User: What is the target, and where does the binder sit on it?

The target sequence is MSEMNQLCINACLSCLAACERCATACLQEPNLEHLRDCIRLDRQCAVLCGMTAQLLAMDSDYAPQICKLCADACEKCGKTCSQHDHDHCQICATACFDCAESCRGIAMRLP

The starting minibinder, 73 residues long, is MKIRGVKFKSEEEKETYLMMIYQEEGKKVFLKLSKKDRKKYVKAKRIAKEKYSPEKAAYLMLEFAEFLLKREQ

Computed backbone of the complex, before any changes:
Amino acid sequence: MSEMNQLCINACLSCLAACERCATACLQEPNLEHLRDCIRLDRQCAVLCGMTAQLLAMDSDYAPQICKLCADACEKCGKTCSQHDHDHCQICATACFDCAESCRGIAMRLP
Amino acid sequence: MKIRGVKFKSEEEKETYLMMIYQEEGKKVFLKLSKKDRKKYVKAKRIAKEKYSPEKAAYLMLEFAEFLLKREQ
């Protein structure tokens, strides 16, 4: 259903933006050493979220498989970011967990 | 069955759709919360996901976010 695709697209785009903002903000923190994994996973998650949103918008036959991968990446990113007390990390973690659940919903729903 | 004009093939599909709706609305409220209350929300969300279905967890977290926001105002 196109509305469910749109909801998932919205979640992916929100997650993409939150991850890029988080990675950028992490680079300005004085203690970068502890944020290396967060930055790396943010960048990877953002790439996958963007691709997923595009494929969902195309109604691509690849969308269910990409959603499964995107959900896994978002969950890892969310778990890593949730460990840090920075506001940008907590916002990113929440967006990532929501995106993972939305993507799993799409992946499980398709015939 | 139908919600907001959307026809569903199964109860699972309906539950997923409602989860996604509640998550989108909850995110809007979450972004308005103070840093302190965002931390409460994140902790509560992890617990809710362990105890409840995805739809119920998303619904309860929307209500919790709205409760927190009202208290800040």

Reply: The target is a four-helix bundle copper-binding protein from Erwinia, or possibly one domain of it. Its site is almost entirely helical, mixing hydrophobic residues such as M4, L7, I91 and F97 with acidic ones such as E3, D98 and E101. The binder meets it mainly through its first two helices. The structures and outcomes here are all predictions, with no measured affinities behind them.

User: With the starting binder as the working design, what does T16D do?

Reply: T16D is predicted to be harmful. In binder helix 1, T16 rests against target M4 and G105. Aspartate keeps the G105 contact and forms a salt bridge with target R109, but leaves M4, and binder R4 loses its bridge to target E3. The new ion pair probably does not repay the cost of putting a charge beside a nonpolar patch. T16 stays.

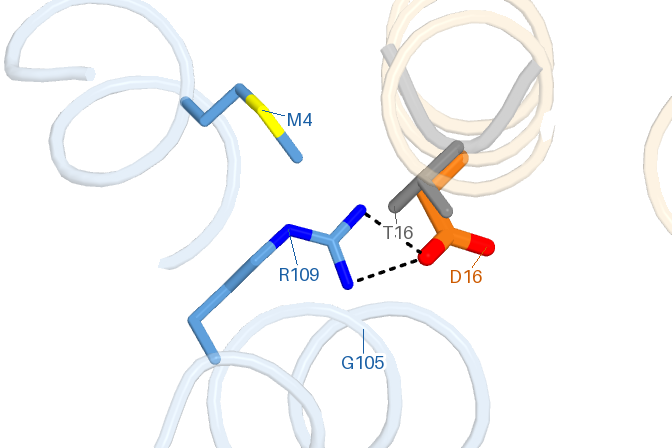
T16D is shown with target M4, G105 and R109, with the old side chain gray, the new one orange and target residues blue. Here and below, any dashes link polar atoms that lie close in one sampled model; the text counts only contacts that most of the models share.

User: What about Q23K, further along that helix?

Reply: With Q23K, the modelled interaction gets weaker. The glutamine lies against target D98 and hydrogen-bonds to E101 and S102. Lysine forms salt bridges with D98 and E101, but the S102 bond disappears, as does the bridge from binder K49 to E101. The two lysines may be competing for one acid, so an apparent gain is partly an exchange. The working design keeps Q23.

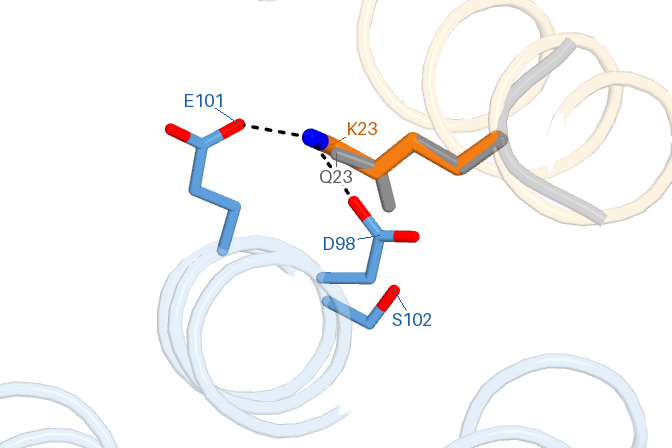
Q23K is shown with target D98, E101 and S102.

User: How does K45Y fare?

Reply: K45Y is computed to be strongly unfavorable and is dropped. K45, in binder helix 2, forms a salt bridge with target D98, which a neutral tyrosine cannot reproduce. The variant has no reliably predicted placement, so its contacts are unknown. Either the lost charge or the bulky ring could be responsible.

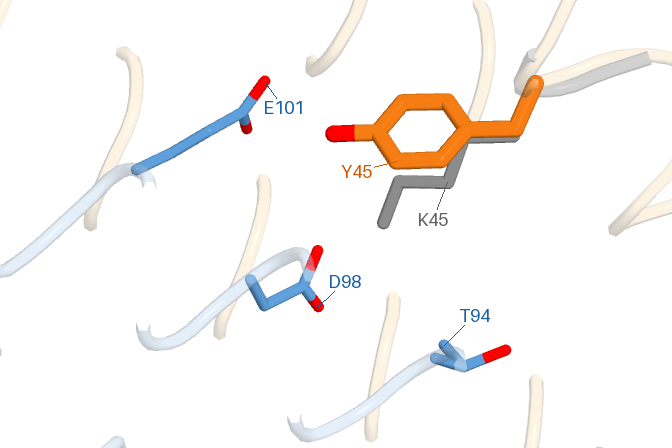
K45Y is laid onto the earlier design's pose, beside target T94, D98 and E101.

User: What happens with M20S?

Reply: M20S is predicted to be harmless, though it brings no gain. From binder helix 1, M20 reaches target M4, L7, S102 and I106, whereas the small serine touches only L7. Elsewhere, some helix 1 contacts vanish while helix 2 picks up target S82, Q90 and F97, which may offset the losses. M20 stays.

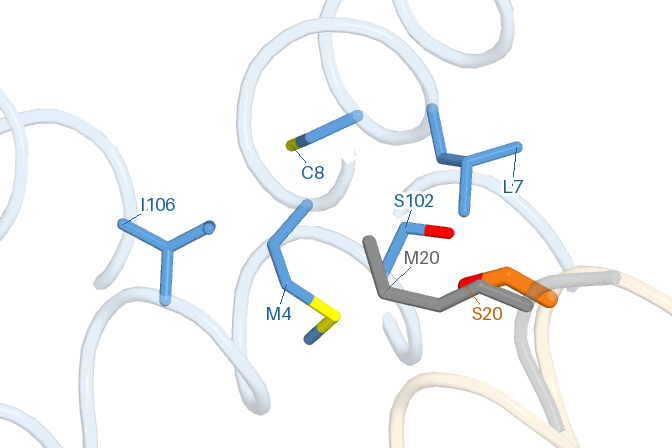
M20S is shown with target M4, L7, C8, S102 and I106.

User: And V6Y?

Reply: V6Y leaves the modelled interaction about the same. The valine, in the binder's second strand, touches target M1, while tyrosine finds no lasting partner. That contact with the end of the target chain seems to matter little, and the substitution is not kept.

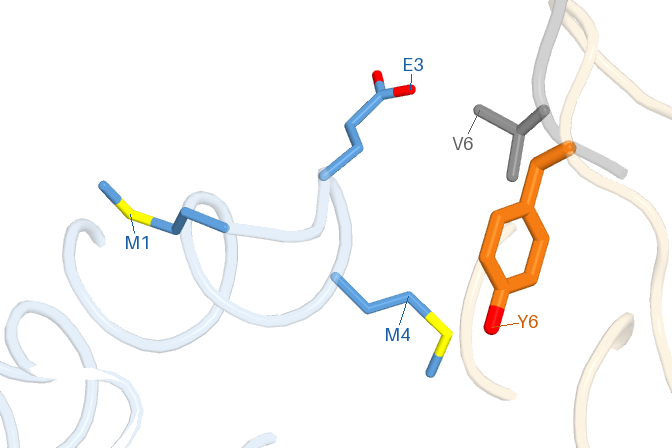
V6Y is shown with target M1, E3 and M4.

User: What does F30T do?

Reply: F30T is computed to be neutral. The phenylalanine in binder helix 1 covers target I91 and T94, and the shorter threonine holds neither. Binder K49 gains a contact with target F97, while binder M20 loses target I106. These shifts do not clearly explain why the ring is dispensable. The working design retains F30.

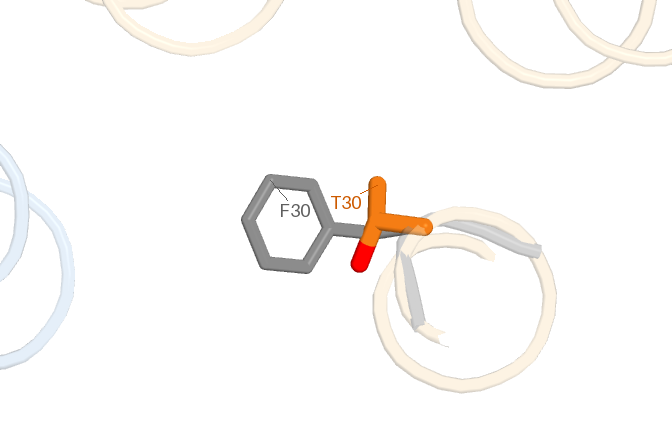
F30T is shown with the old binder laid onto the new pose and no target residue close enough to draw.

User: How does the step to M19R turn out?

Reply: M19R makes the modelled interaction much weaker. M19, in binder helix 1, leans on target E101. Arginine keeps that contact and adds both a salt bridge to E101 and a hydrogen bond to its backbone. However, binder Q23 loses its hydrogen bond to E101, and binder T16 and M20 lose target M4 and I106, respectively. Accommodating arginine may disturb its neighbors, although the contacts alone do not explain so large a penalty. M19 stays.

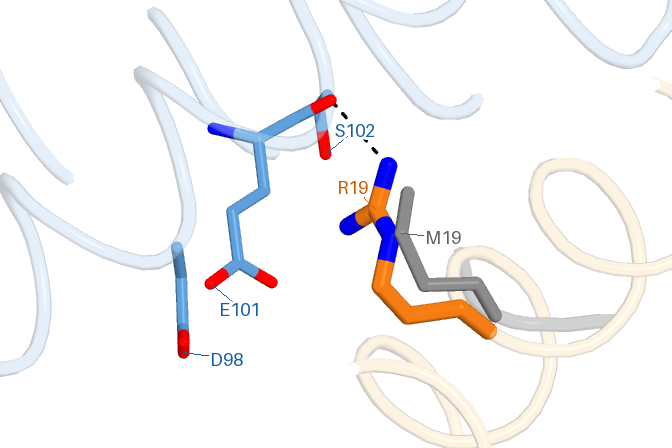
M19R is shown with target D98, E101 and S102.

User: What about K45A?

Reply: K45A is predicted to be very harmful. Alanine cannot make the helix 2 salt bridge to target D98, and this variant also cannot be placed with confidence. Since a small side chain and a large one both fare badly, the likely cause is loss of the lysine's charge and reach. K45 is retained.

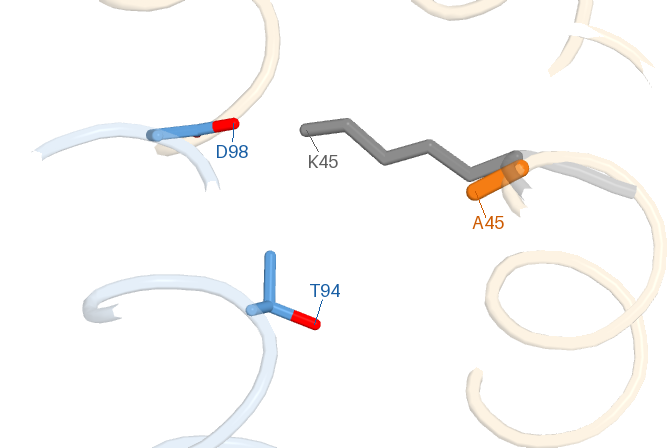
K45A is laid onto the earlier design's pose, beside target T94 and D98.

User: And M19H?

Reply: M19H is computed to be unfavorable and is set aside. Histidine touches target E101 as methionine does, but binder Q23 again loses its hydrogen bond to E101, and binder K27 no longer nestles against target S14. Taken with M19R, this suggests that a flexible, nonpolar side chain fits here better than a polar one, even next to an acid.

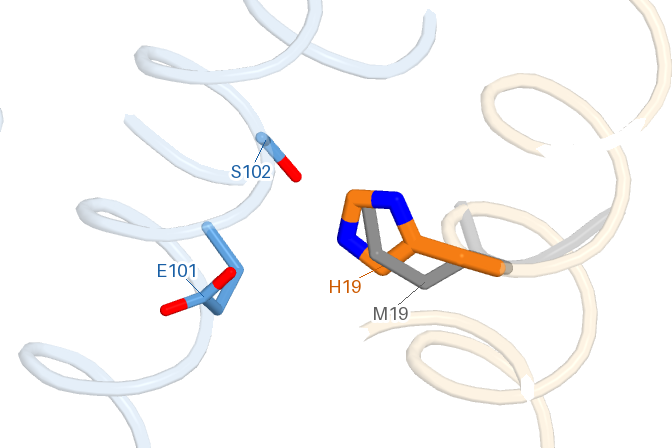
M19H is shown with target E101 and S102.

User: What does Y17W do?

Reply: Y17W is predicted to be harmless. In binder helix 1, the tyrosine hydrogen-bonds to target E3 and lies across E3, M4 and L7. Tryptophan still touches E3 and M4 but gives up the bond and L7. Helix 2 meanwhile gains contacts with target F97 and a salt bridge to E75, perhaps compensating. With no net benefit, Y17 stays.

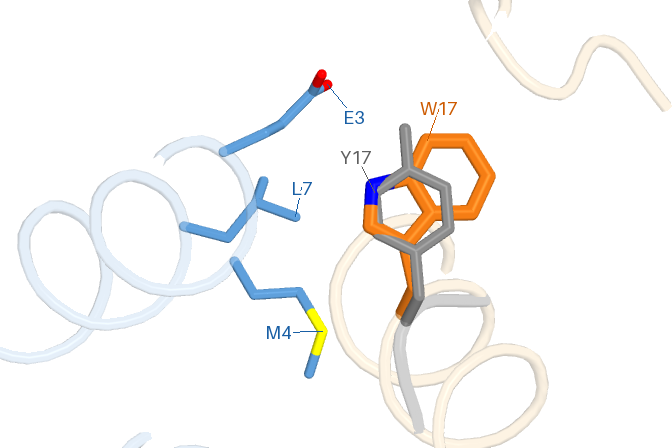
Y17W is shown with target E3, M4 and L7.

User: How does M20W compare with the working design?

Reply: The modelled interaction gets weaker with M20W. Despite its size, tryptophan touches only target L7, losing methionine's contacts with M4, S102 and I106. The binder also loses hydrogen bonds to target N10 and E101 and its salt bridge to E3. Serine sheds most of the same contacts without penalty, so the trouble is probably fitting a large, rigid ring here. M20 is kept.

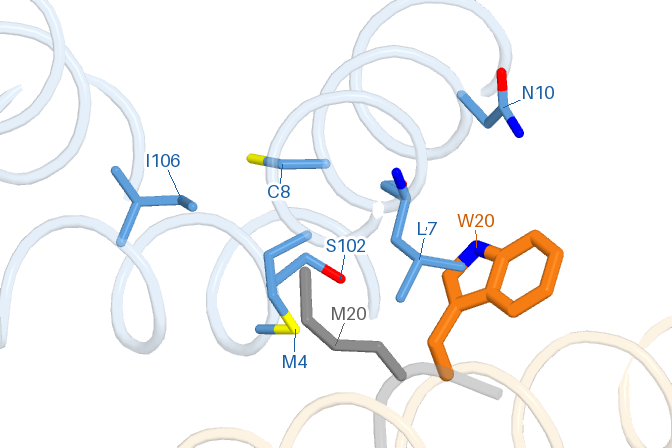
M20W is shown with target M4, L7, C8, N10, S102 and I106.

User: What happens with K49R?

Reply: K49R is computed to be strongly favorable. The lysine in binder helix 2 touches target E101 and forms a salt bridge with it. Arginine preserves the bridge and also lies against target F97. Its broad, flat guanidinium group can pair with a carboxylate while meeting an aromatic ring, which plausibly suits this patch. K49R joins the working design.

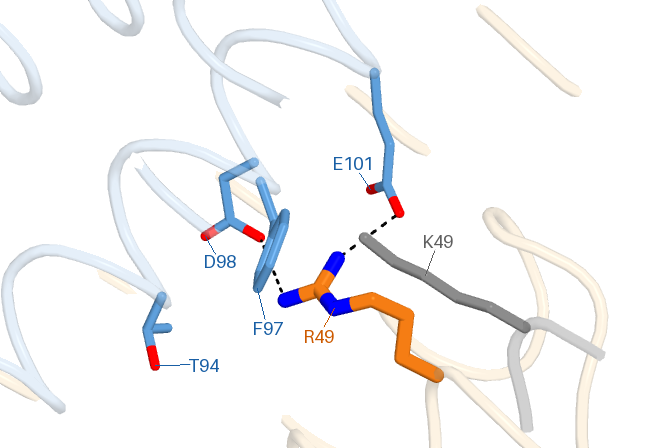
K49R is shown with target T94, F97, D98 and E101.

User: On that background, what does K35Q do?

Reply: K35Q leaves the modelled interaction essentially unchanged. K35, in binder helix 2, only grazes target D87, and glutamine makes no persistent contact. There seems to be little to lose by removing this charge. The substitution is not carried forward.

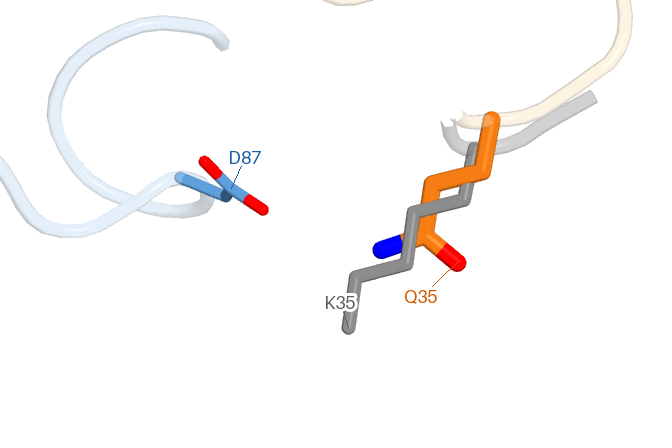
K35Q is shown with target D87.

User: And R4K?

Reply: R4K is predicted to be harmless. R4 sits in a binder loop and forms a salt bridge with target E3, which lysine does not maintain. Ion pairs on flexible loops often contribute little because water competes for both partners, and that may apply here. R4 stays.

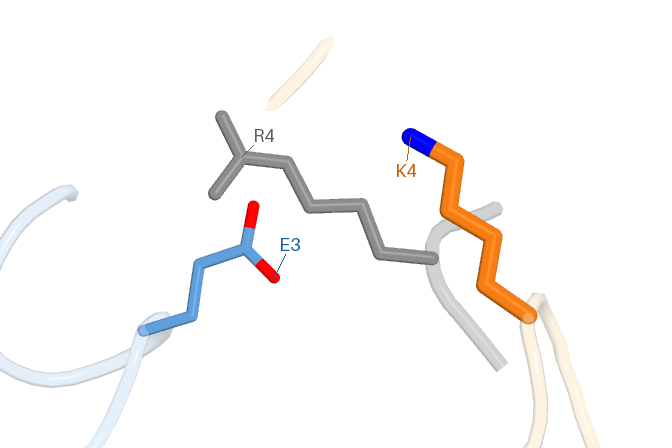
R4K is shown with target E3.

User: How does the step to K27Y turn out?

Reply: K27Y is predicted to be helpful. In the working design, K27 of binder helix 1 touches target D98. Tyrosine instead settles against target S14, T94 and A95, small residues that probably leave room for a ring. Binder F30 also gains target T94, and binder Q23 bonds to the backbone of target D98 in place of E101. Salt bridges to target E3 and D87 are lost, but the added packing appears to outweigh them. The working design now carries K27Y and K49R.

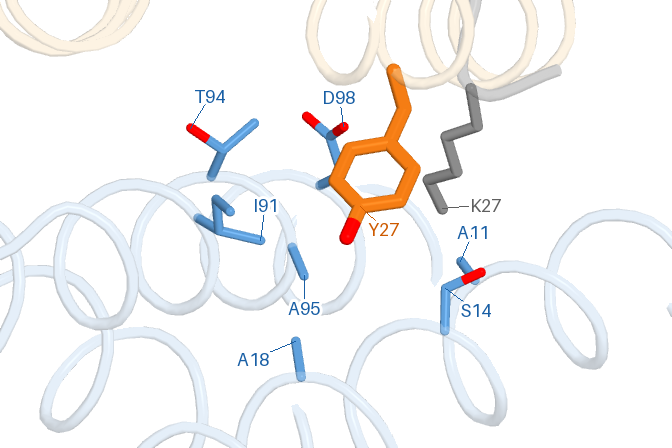
K27Y is shown with target A11, S14, A18, I91, T94, A95 and D98.

User: What about K35M?

Reply: K35M is computed to be neutral. Binder K35 now rests against target D87, and methionine does the same without a charge. As with glutamine, this suggests that the position has no particular need to be positive. K35 stays.

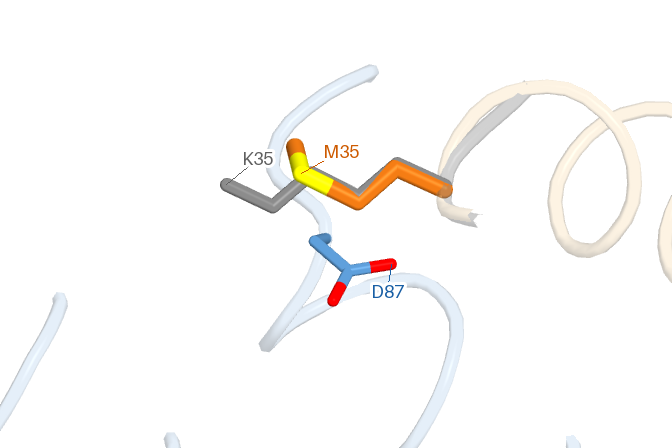
K35M is shown with target D87.

User: What does Q23S do?

Reply: With Q23S, the modelled interaction holds about steady. Binder Q23 now hydrogen-bonds to target S102 and the backbone of D98. Serine still touches D98 but makes neither bond, so those bonds appear dispensable in this design. The Q23K penalty may therefore owe more to adding lysine than to removing glutamine. Q23 is retained.

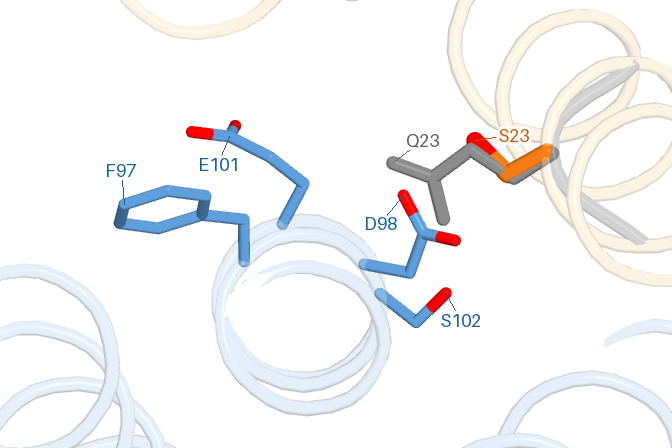
Q23S is shown with target F97, D98, E101 and S102.

User: Which design comes out best overall?

Reply: The binder carrying K27Y and K49R does. Its modelled interaction is much stronger than the starting binder's, and its interface is predicted with confidence.

Its sequence is MKIRGVKFKSEEEKETYLMMIYQEEGYKVFLKLSKKDRKKYVKAKRIAREKYSPEKAAYLMLEFAEFLLKREQ

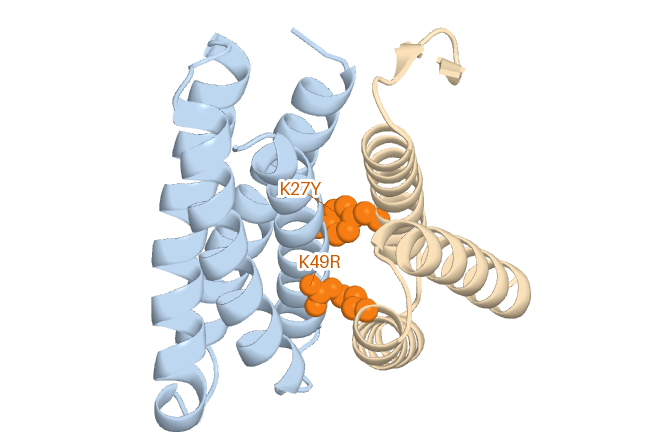
The whole final complex is shown with the target pale blue, the binder pale orange and the side chains from K27Y and K49R as orange spheres.

User: What does this target want from a binder?

Reply: The predictions favor long, positive side chains on binder helix 2, facing the acids around target F97. Lysine at 45 pairs with target D98, and arginine at 49 pairs with target E101 and, in the best design, E75. Both also lie against F97 there. On binder helix 1, they favor tyrosine at 27 over target S14, T94 and A95, methionine at 19 beside target E101, and threonine over aspartate at 16. Binder position 20 accepts methionine or a small serine, while positions 4, 6, 17, 30 and 35 tolerate the individual substitutions tried, as does 23 with serine.

The predictions argue against removing the binder's lysine at 45, or placing tryptophan at 20, arginine or histidine at 19, lysine at 23 or aspartate at 16. New salt bridges from 16, 19 and 23 all come with lost neighboring contacts and weaker predicted binding. What they favor is keeping the helix 2 charges paired while adding close packing around them.